Side-chain swaps in a minibinder against a glycolipid transfer protein domain

The target was a glycolipid transfer protein domain-containing protein from Pentapetalae, possibly one domain of the full protein: MKRTREIEKGSEIKSAIEELSMLIKLKPTGDNHDRTTVHIPTRPFMYVCNLVIQVLDKIGPTMTVLRQDIDQNIQRLKMLCDSDPSMYSNLVEILKKEADEGGARKGASCSKASVWLARSLDFTVALLERLVADPGQEMEKLVEESYNITLKPWHGWISSAAYKVALKLVPDNKTLIDLLMPKDETYDTLKEDVQTLISLLVPFLEEIHSVLILYGLDRLKST

The starting binder was a helical miniprotein of 64 residues: MSDDDDFDLSFELLEEFYRFLEEEGDPEIAEKFAKIVRRYIKSSPAFGKEDVAQIIWEFLNELR

Modelled complex:
């Protein structure tokens, strides 16, 4: 089943829920004997990542470094996927290609892009979990705590220092709720949607990370 | 928040990061950062928080 029209601005979370829900409905059930072929749909993965960019854009300059990295990594995957859409409809095939060619750890690889995209979604889940748990908390604290448990372990001292600068770019007198709340929705509706998105994203990310572990990519670090 | 306050904060953050790079890294890394800063100041008629964020990202991207 294919969407013919994307949901407009202010519904990025709902769009992500819809996309991830569709993926769950299309997965093989318990009748499938062959469990050796893992399928992670490349275009839905990129689409979810792009919806995260749109959420981060609502937060502003604090998130610009991360959102720019996400965009760059999406473009790397998109270029390869567009070159042969049927061959690269499964992210695992992209990872396999680069492993076979010995290029998985090269600077501009799609393998590295996938690692950092998965980690960026880990950050997004952590941030949304903290938002639900303490919606009145200072934005800098929510972002910092989420960064510390997801991205920071994989960053070198330069990247860590750069993200500390980014944290100081938070808008004055604004909460994360103020920035993310859709015009025509209540907090209760936003909370329910965020909880639903988390419930769908976590299993999706677990599957992606298991594939990254299989290819020896789970402990990559930056400078 | 006024433009003057945003400009002052932005400049202080870039200066602090420059000093951090110089002290904890080396003068060559700090100079790479400074060159990016100078280009943005020259080309940006309104310098603010978004410029800081873009400068930081461009710097990190050049180190890759």
């Amino acid at each position: 089943m294919k969407r013919t029209r994307e949901i407009e601005k202010g519904s990025e979370i709902k769009s992500a829920i819809e996309e991830l829900s569709m993926l769950i409905k299309l997965k093989p059930t318990g009748d499938n004997h062959d469990r050796t072929t893992v399928h992670i749909p490349t275009r839905p993965f990129m689409y979810v990542c792009n919806l995260v960019i749109q959420v981060l854009d609502k937060i502003g300059p604090t998130m610009t470094v991360l959102r720019q990295d996400i965009d760059q990594n999406i473009q790397r995957l998109k270029m390869l996927c567009d070159s042969d859409p049927s061959m690269y409809s499964n992210l695992v095939e992209i990872l396999k290609k680069e492993a076979d060619e010995g290029g998985a750890r090269k600077g501009a690889s799609c393998s590295k892009a996938s690692v950092w995209l998965a980690r960026s979604l880990d950050f997004t889940v952590a941030l949304l979990e903290r938002l639900v748990a303490d919606p009145g908390q200072e934005m800098e604290k929510l972002v910092e705590e989420s960064y510390n448990i997801t991205l920071k372990p994989w960053h070198g001292w330069i990247s860590s220092a750069a993200y500390k600068v980014a944290l100081k770019l938070v808008p004055d007198n604004k909460t994360l709720i103020d920035l993310l709340m859709p015009k025509d929705e209540t907090y209760d509706t936003l909370k329910e949607d965020v909880q639903t998105l988390i419930s769908l994203l976590v299993p999706f990310l677990e599957e992606i990370h298991s594939v990254l572990i299989l290819y020896g990519l789970d402990r990559l670090k930056s400078t | 928040m006024s433009d003057d306050d945003d400009f002052d904060l932005s400049f202080e953050l870039l200066e602090e990061f420059y000093r951090f790079l110089e002290e904890e890294g080396d003068p060559e890394i700090a100079e790479k950062f400074a060159k990016i800063v100078r280009r943005y100041i020259k080309s940006s008629p309104a310098f603010g928080k978004e410029d800081v964020a873009q400068i930081i990202w461009e710097f990190l991207n050049e180190l890759r």

The site comprised two mostly helical stretches of the target, P61 to Q72 and W157 to D172. The binder's first helix laid L13, F17, F20 and E24 along the largely hydrophobic second stretch. Its third helix spanned both, with I56 against the target's V65, A162 and V165, and with polar contacts to the target's T64, D69 and Q72.

All structures and binding effects described here were computed, and none was measured. Each variant was built on the best design up to that point, called the reference, and compared with it. Swap positions always refer to the binder.

The first variant combined Q to A at position 54 with I to S at position 56. Of the two designs, the reference was predicted to be the far better binder. Q54 had rested on the target's T64, and I56 on its V65, A162 and V165. The variant could not be placed reliably on the target. A small polar serine probably suited that hydrophobic patch poorly, although its effect was not isolated.

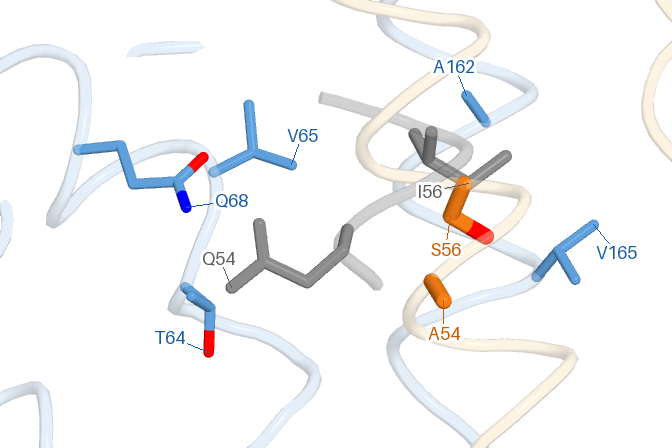
I to S at position 56 and Q to A at position 54, with old side chains gray, new ones orange, and target T64, V65, Q68, A162 and V165 blue. The close-ups each come from a single predicted structure, whose polar contacts are dashed; the text goes by what most predictions agree on, which may be fewer bonds.

With L to V at position 9 and Q to L at position 54, affinity was expected to stay about level. Position 9 lost a glancing contact with the target's K168, while L54 lay against the target's T64 and also reached Q68. Glutamine therefore seemed dispensable at position 54, but the reference was kept.

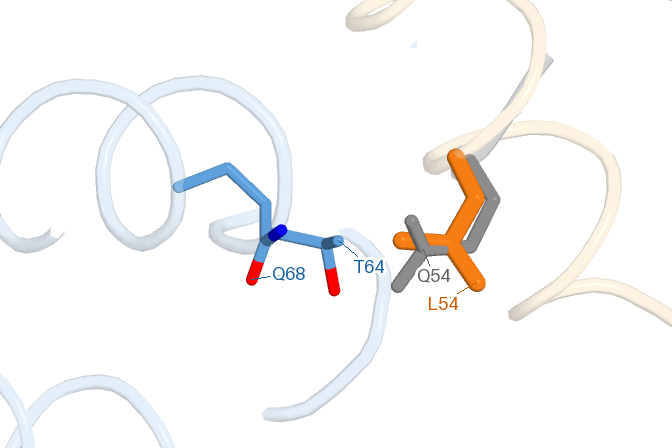
Q to L at position 54, beside target T64 and Q68.

When A to G at position 53 and Q to D at position 54 were introduced, the modelled complex was much weaker. A53 had nestled against the target's P61 and T64, which glycine only grazed. D54 traded contact with T64 for a hydrogen bond to the target's Q68. The missing methyl group may have mattered, as may the poor helix-forming tendency of both new residues.

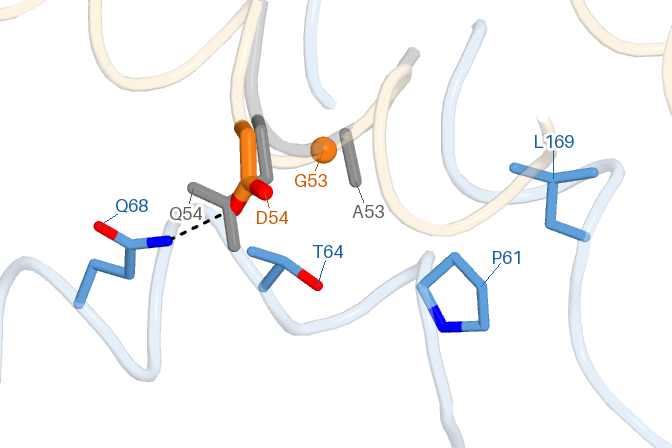
A to G at position 53 and Q to D at position 54, with target P61, T64, Q68 and L169.

The variant carrying I to V at position 56 and W to F at position 57 was predicted to lose much affinity. V56 kept the same partners as isoleucine. F57 still met the target's V65 and Q68 but, lacking the indole NH, could not hydrogen-bond to D69. The binder's N61 and R64 also lost their bonds to the target's Q72, suggesting that this end of the third helix had loosened.

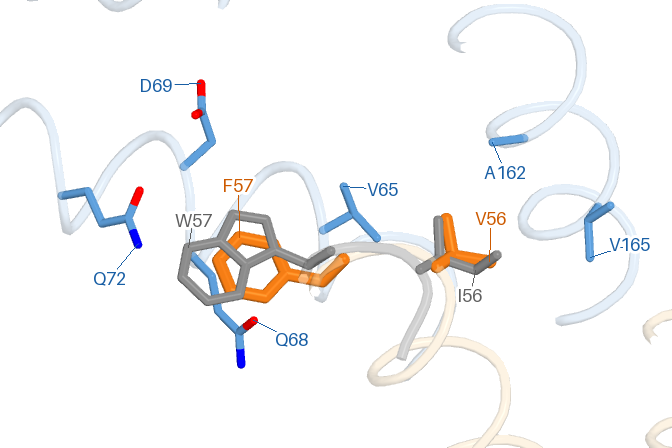
W to F at position 57 and I to V at position 56, with target V65, Q68, D69, Q72, A162 and V165.

With F to Y at position 7 and D to E at position 26, computed binding came out about equal to the reference. Neither position, in the first helix and a loop respectively, held a lasting target contact before or after. These conservative swaps were not carried forward.

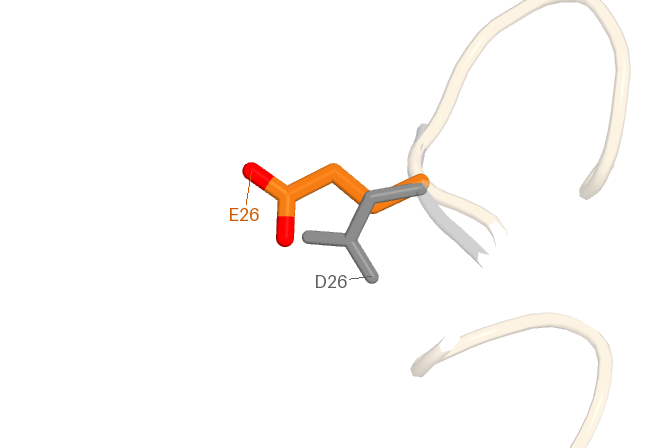
D to E at position 26, with no target residue near enough to draw.

Between the reference and a variant with W to Y at position 57 and R to D at position 64, the prediction strongly favored the reference. Y57 stayed against the target's V65 and Q68 without bonding to D69. R64 had made a salt bridge to the target's D69 and a hydrogen bond to Q72, whereas D64 merely brushed the target's T223. Replacing a positive charge with a negative one near D69 plausibly compounded the loss of tryptophan.

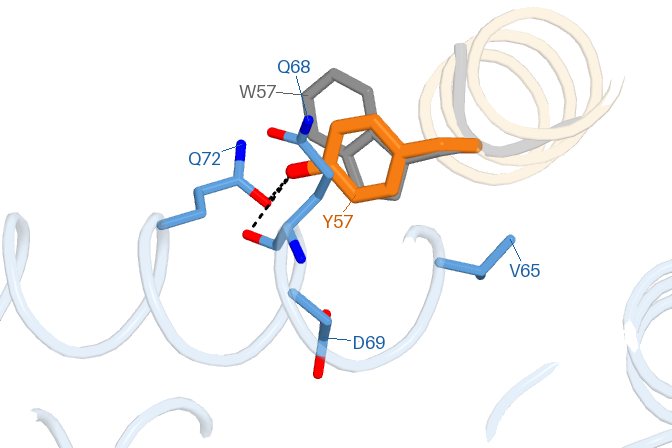
W to Y at position 57, with target V65, Q68, D69 and Q72.

After F to L at position 17 and L to Y at position 63, predicted affinity hardly moved, and the reference stood. L17 covered the target's A161, A162 and V165 as phenylalanine had, and Y63 remained on the target's I158. Position 17 apparently did not require an aromatic ring.

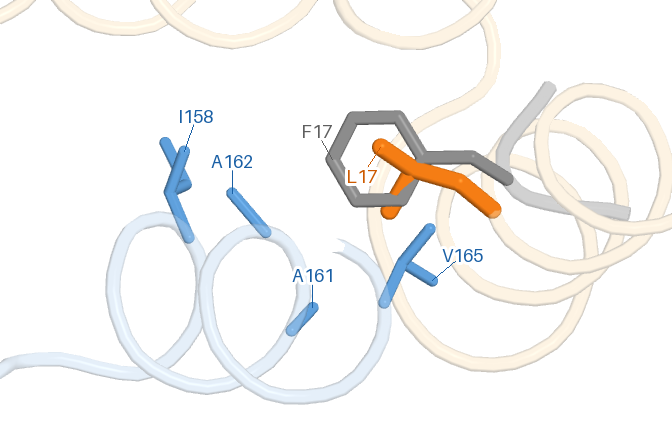
F to L at position 17, with target I158, A161, A162 and V165.

When E to K at position 24 and E to Q at position 50 were introduced, the modelled complex was tighter, and this variant became the reference. The contacts did not explain the gain: position 24 still lay against the target's W157, and position 50 still hydrogen-bonded to its T64. Reducing the binder's negative charge may have helped, but neither swap was tried alone.

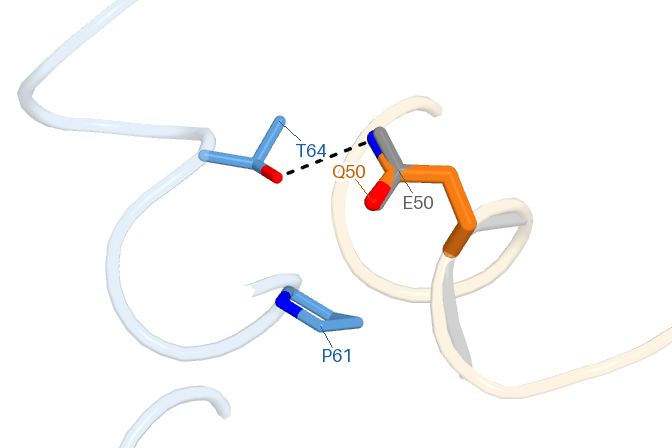
E to Q at position 50, beside target P61 and T64.

A variant with L to R at position 21, F to D at position 59 and L to F at position 63 was expected to lose affinity heavily. In the reference, L21 touched the target's W157, while F59 and L63 met its I158. No dependable bound arrangement emerged. Putting charges where hydrophobic side chains had covered those residues was a likely cause.

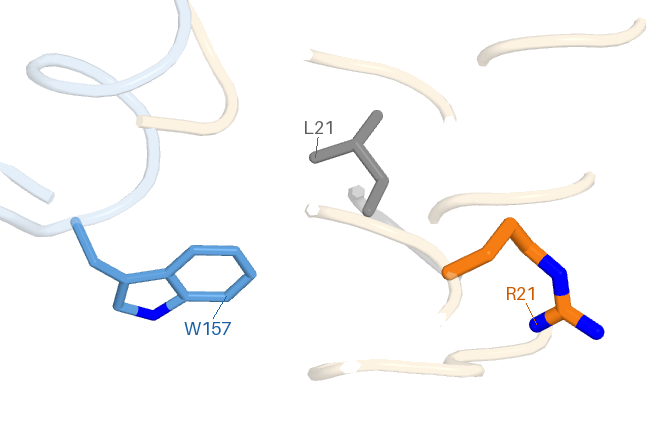
L to R at position 21 near target W157, with the variant laid onto the earlier design's pose.

With L to E at position 13 and F to V at position 17, computed binding came out far weaker. E13 formed a salt bridge with the target's K168 but gave up leucine's contact with L169. V17 only skimmed the target's A161 and V165 and no longer reached A162. Since leucine had been tolerated at position 17, valine may have been too short or less suited to the helix. The new salt bridge did not rescue the pair.

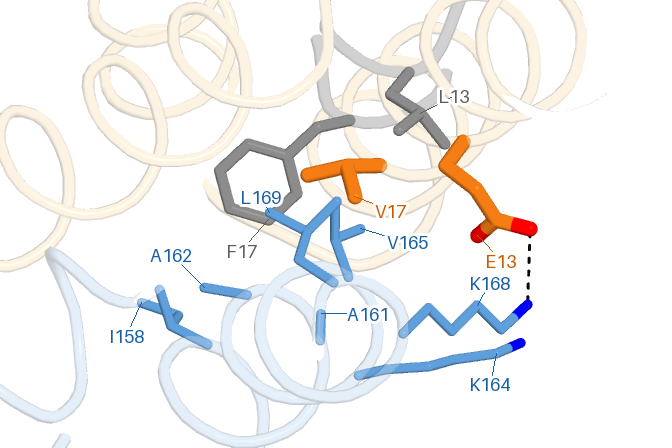
L to E at position 13 and F to V at position 17, with target I158, A161, A162, K164, V165, K168 and L169.

Set against a variant with K to Q at position 24 and W to I at position 57, the reference was by far the better predicted binder. Q24 stayed on the target's W157. I57 met the target's T64 and V65, losing tryptophan's contact with Q68 and its bond to D69, and the binder's Q50 lost its bond to T64. These changes pointed toward position 57 without proving it responsible.

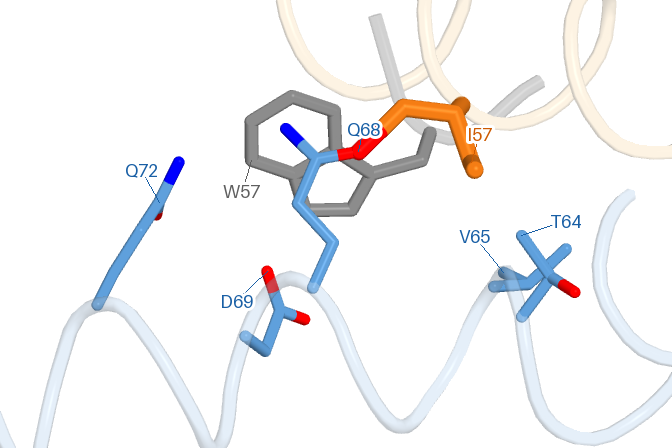
W to I at position 57, with target T64, V65, Q68, D69 and Q72.

Following L to D at position 9, W to L at position 57 and L to I at position 63, predicted affinity fell sharply. Position 9 lost its faint contact with the target's K168, and I63 stayed on its I158. L57 touched the target's V65 and Q68, but the hydrogen bonds from position 57 to D69 and from the binder's N61 and R64 to Q72 disappeared. Hydrophobic character alone seemed insufficient to replace tryptophan.

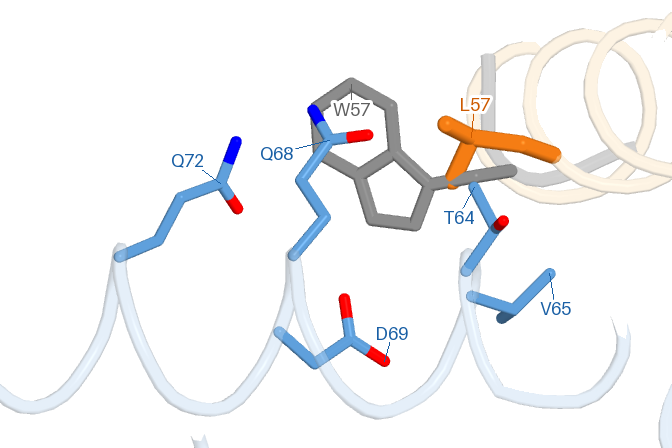
W to L at position 57, with target T64, V65, Q68, D69 and Q72.

When Q to T at position 50, A to F at position 53 and N to H at position 61 were introduced, the modelled complex was far weaker and its geometry uncertain. Q50 and N61 had hydrogen-bonded to the target's T64 and Q72, respectively. A53 had sat close against the target's P61 and T64, where a phenyl ring probably lacked room.

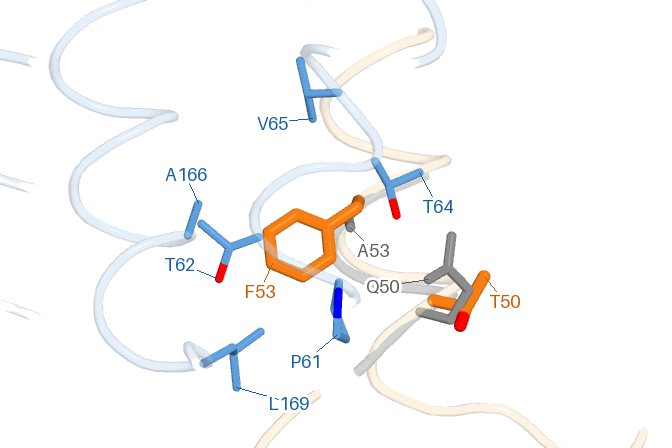
A to F at position 53 and Q to T at position 50, with target P61, T62, T64, V65, A166 and L169.

The variant with F to W at position 17, L to E at position 21 and V to W at position 52 was predicted to suffer a large loss of affinity. The original residues had covered the target's W157, A161, A162, V165 and L169, and their replacements could not be positioned with confidence. Crowding by the tryptophans and a charge beside W157 were both plausible causes.

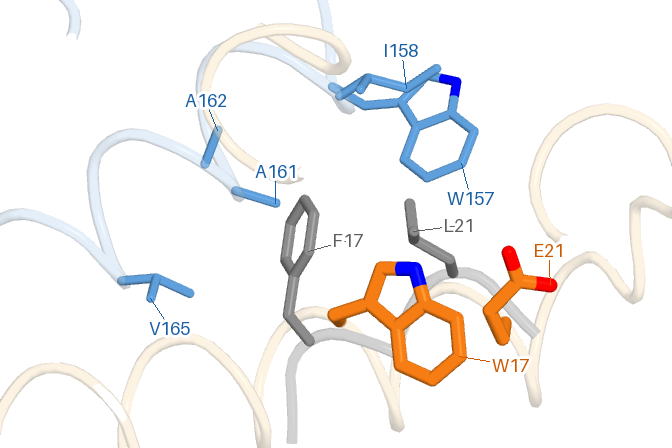
F to W at position 17 and L to E at position 21, laid onto the earlier design's pose, with target W157, I158, A161, A162 and V165.

With F to L at position 20 and L to V at position 63, computed binding roughly matched the reference, which was retained. L20 made only light contact with the target's W157 and A161, as did V63 with its I158 and T223. The binder's R64 also lost its bond to the target's Q72. Both positions appeared to tolerate smaller side chains.

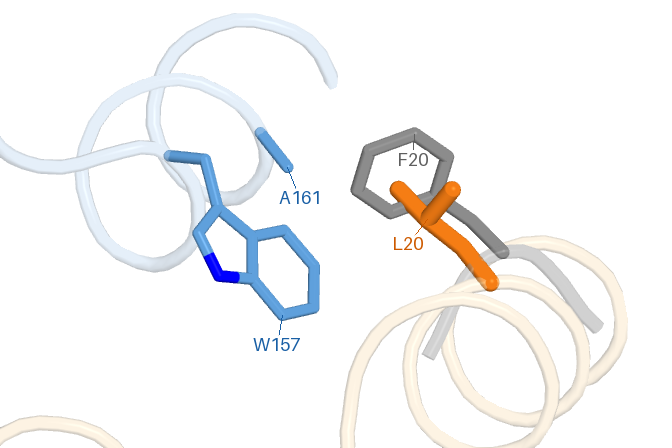
F to L at position 20, beside target W157 and A161.

Of the reference and a variant with E to D at position 16 and F to L at position 20, the better predicted binder was the variant, which became the new reference. Position 16 had no persistent target contact in either form, and L20 kept the target's W157 while losing A161. The contacts offered no explanation, and the same leucine had brought no gain alongside a different swap.

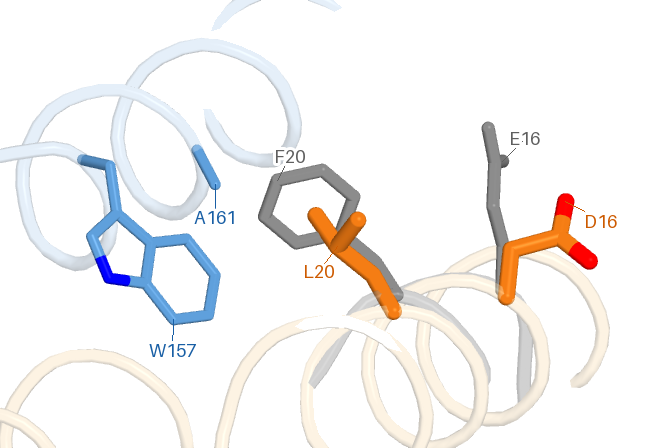
F to L at position 20 and E to D at position 16, with target W157 and A161.

With D to E at position 6, I to L at position 56 and N to D at position 61, predicted affinity rose, and all three swaps were kept. Position 6 made no steady contact, and D61 preserved the hydrogen bond to the target's Q72. L56 held on to the target's A162 and V165 while exchanging V65 for A166. Leucine may have fitted that patch better, though the gain belonged to the set as a whole.

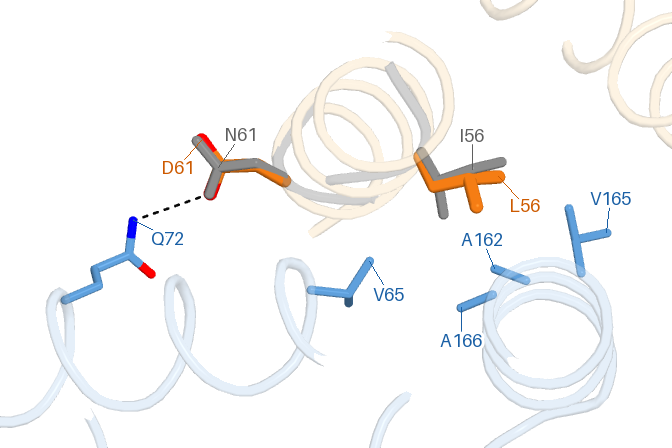
I to L at position 56 and N to D at position 61, with target V65, Q72, A162, V165 and A166.

That variant was the best overall and was predicted to bind far better than the start, with a confidently modelled interface. It carried E6, D16, L20, K24, Q50, L56 and D61: MSDDDEFDLSFELLEDFYRLLEEKGDPEIAEKFAKIVRRYIKSSPAFGKQDVAQILWEFLDELR

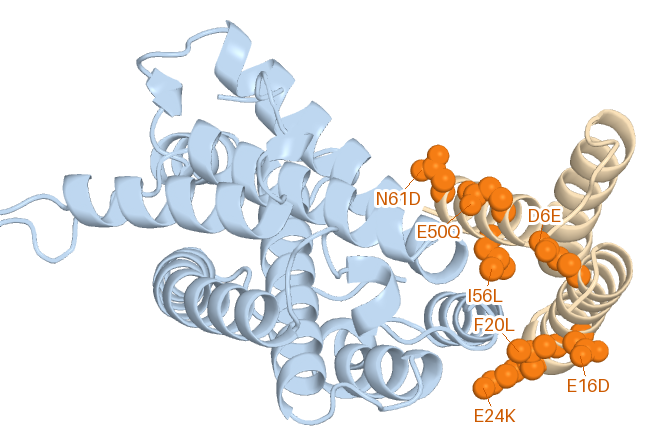
The whole final complex, with the target pale blue, the binder pale orange and side chains that differ from the start as orange spheres.

Overall, the predictions favored well-sized hydrophobic side chains over the target's surface from W157 to L169. On the binder, that meant phenylalanine or leucine at position 17, leucine or isoleucine at position 56, and L13 and V52 toward the target's K168 and L169. The binder's L21, F59 and L60 covered the region around the target's W157 and I158. Binder positions 20 and 63 accepted a range of sizes, whereas position 53 appeared to need alanine's small methyl group against the target's P61 and T64.

On the more polar stretch, the predictions favored tryptophan at binder position 57, as every variant replacing it fared far worse. In the final model it lay against the target's V65, Q68, D69 and Q72 without its earlier hydrogen bond, so its broad ring may have mattered as much as its NH. The best design also paired R64 with the target's D69, hydrogen-bonded Q50 and D61 to the target's T64 and Q72, and kept K49 bonded to the backbone of the target's V170.

Because swaps always came in groups, these preferences remained inferences. Within that limit, the predictions favored avoiding charged or small polar residues on the binder's hydrophobic face, extra bulk at positions 17, 52 and 53, valine at 17, glycine at 53, an acid at 64, and the loss of W57.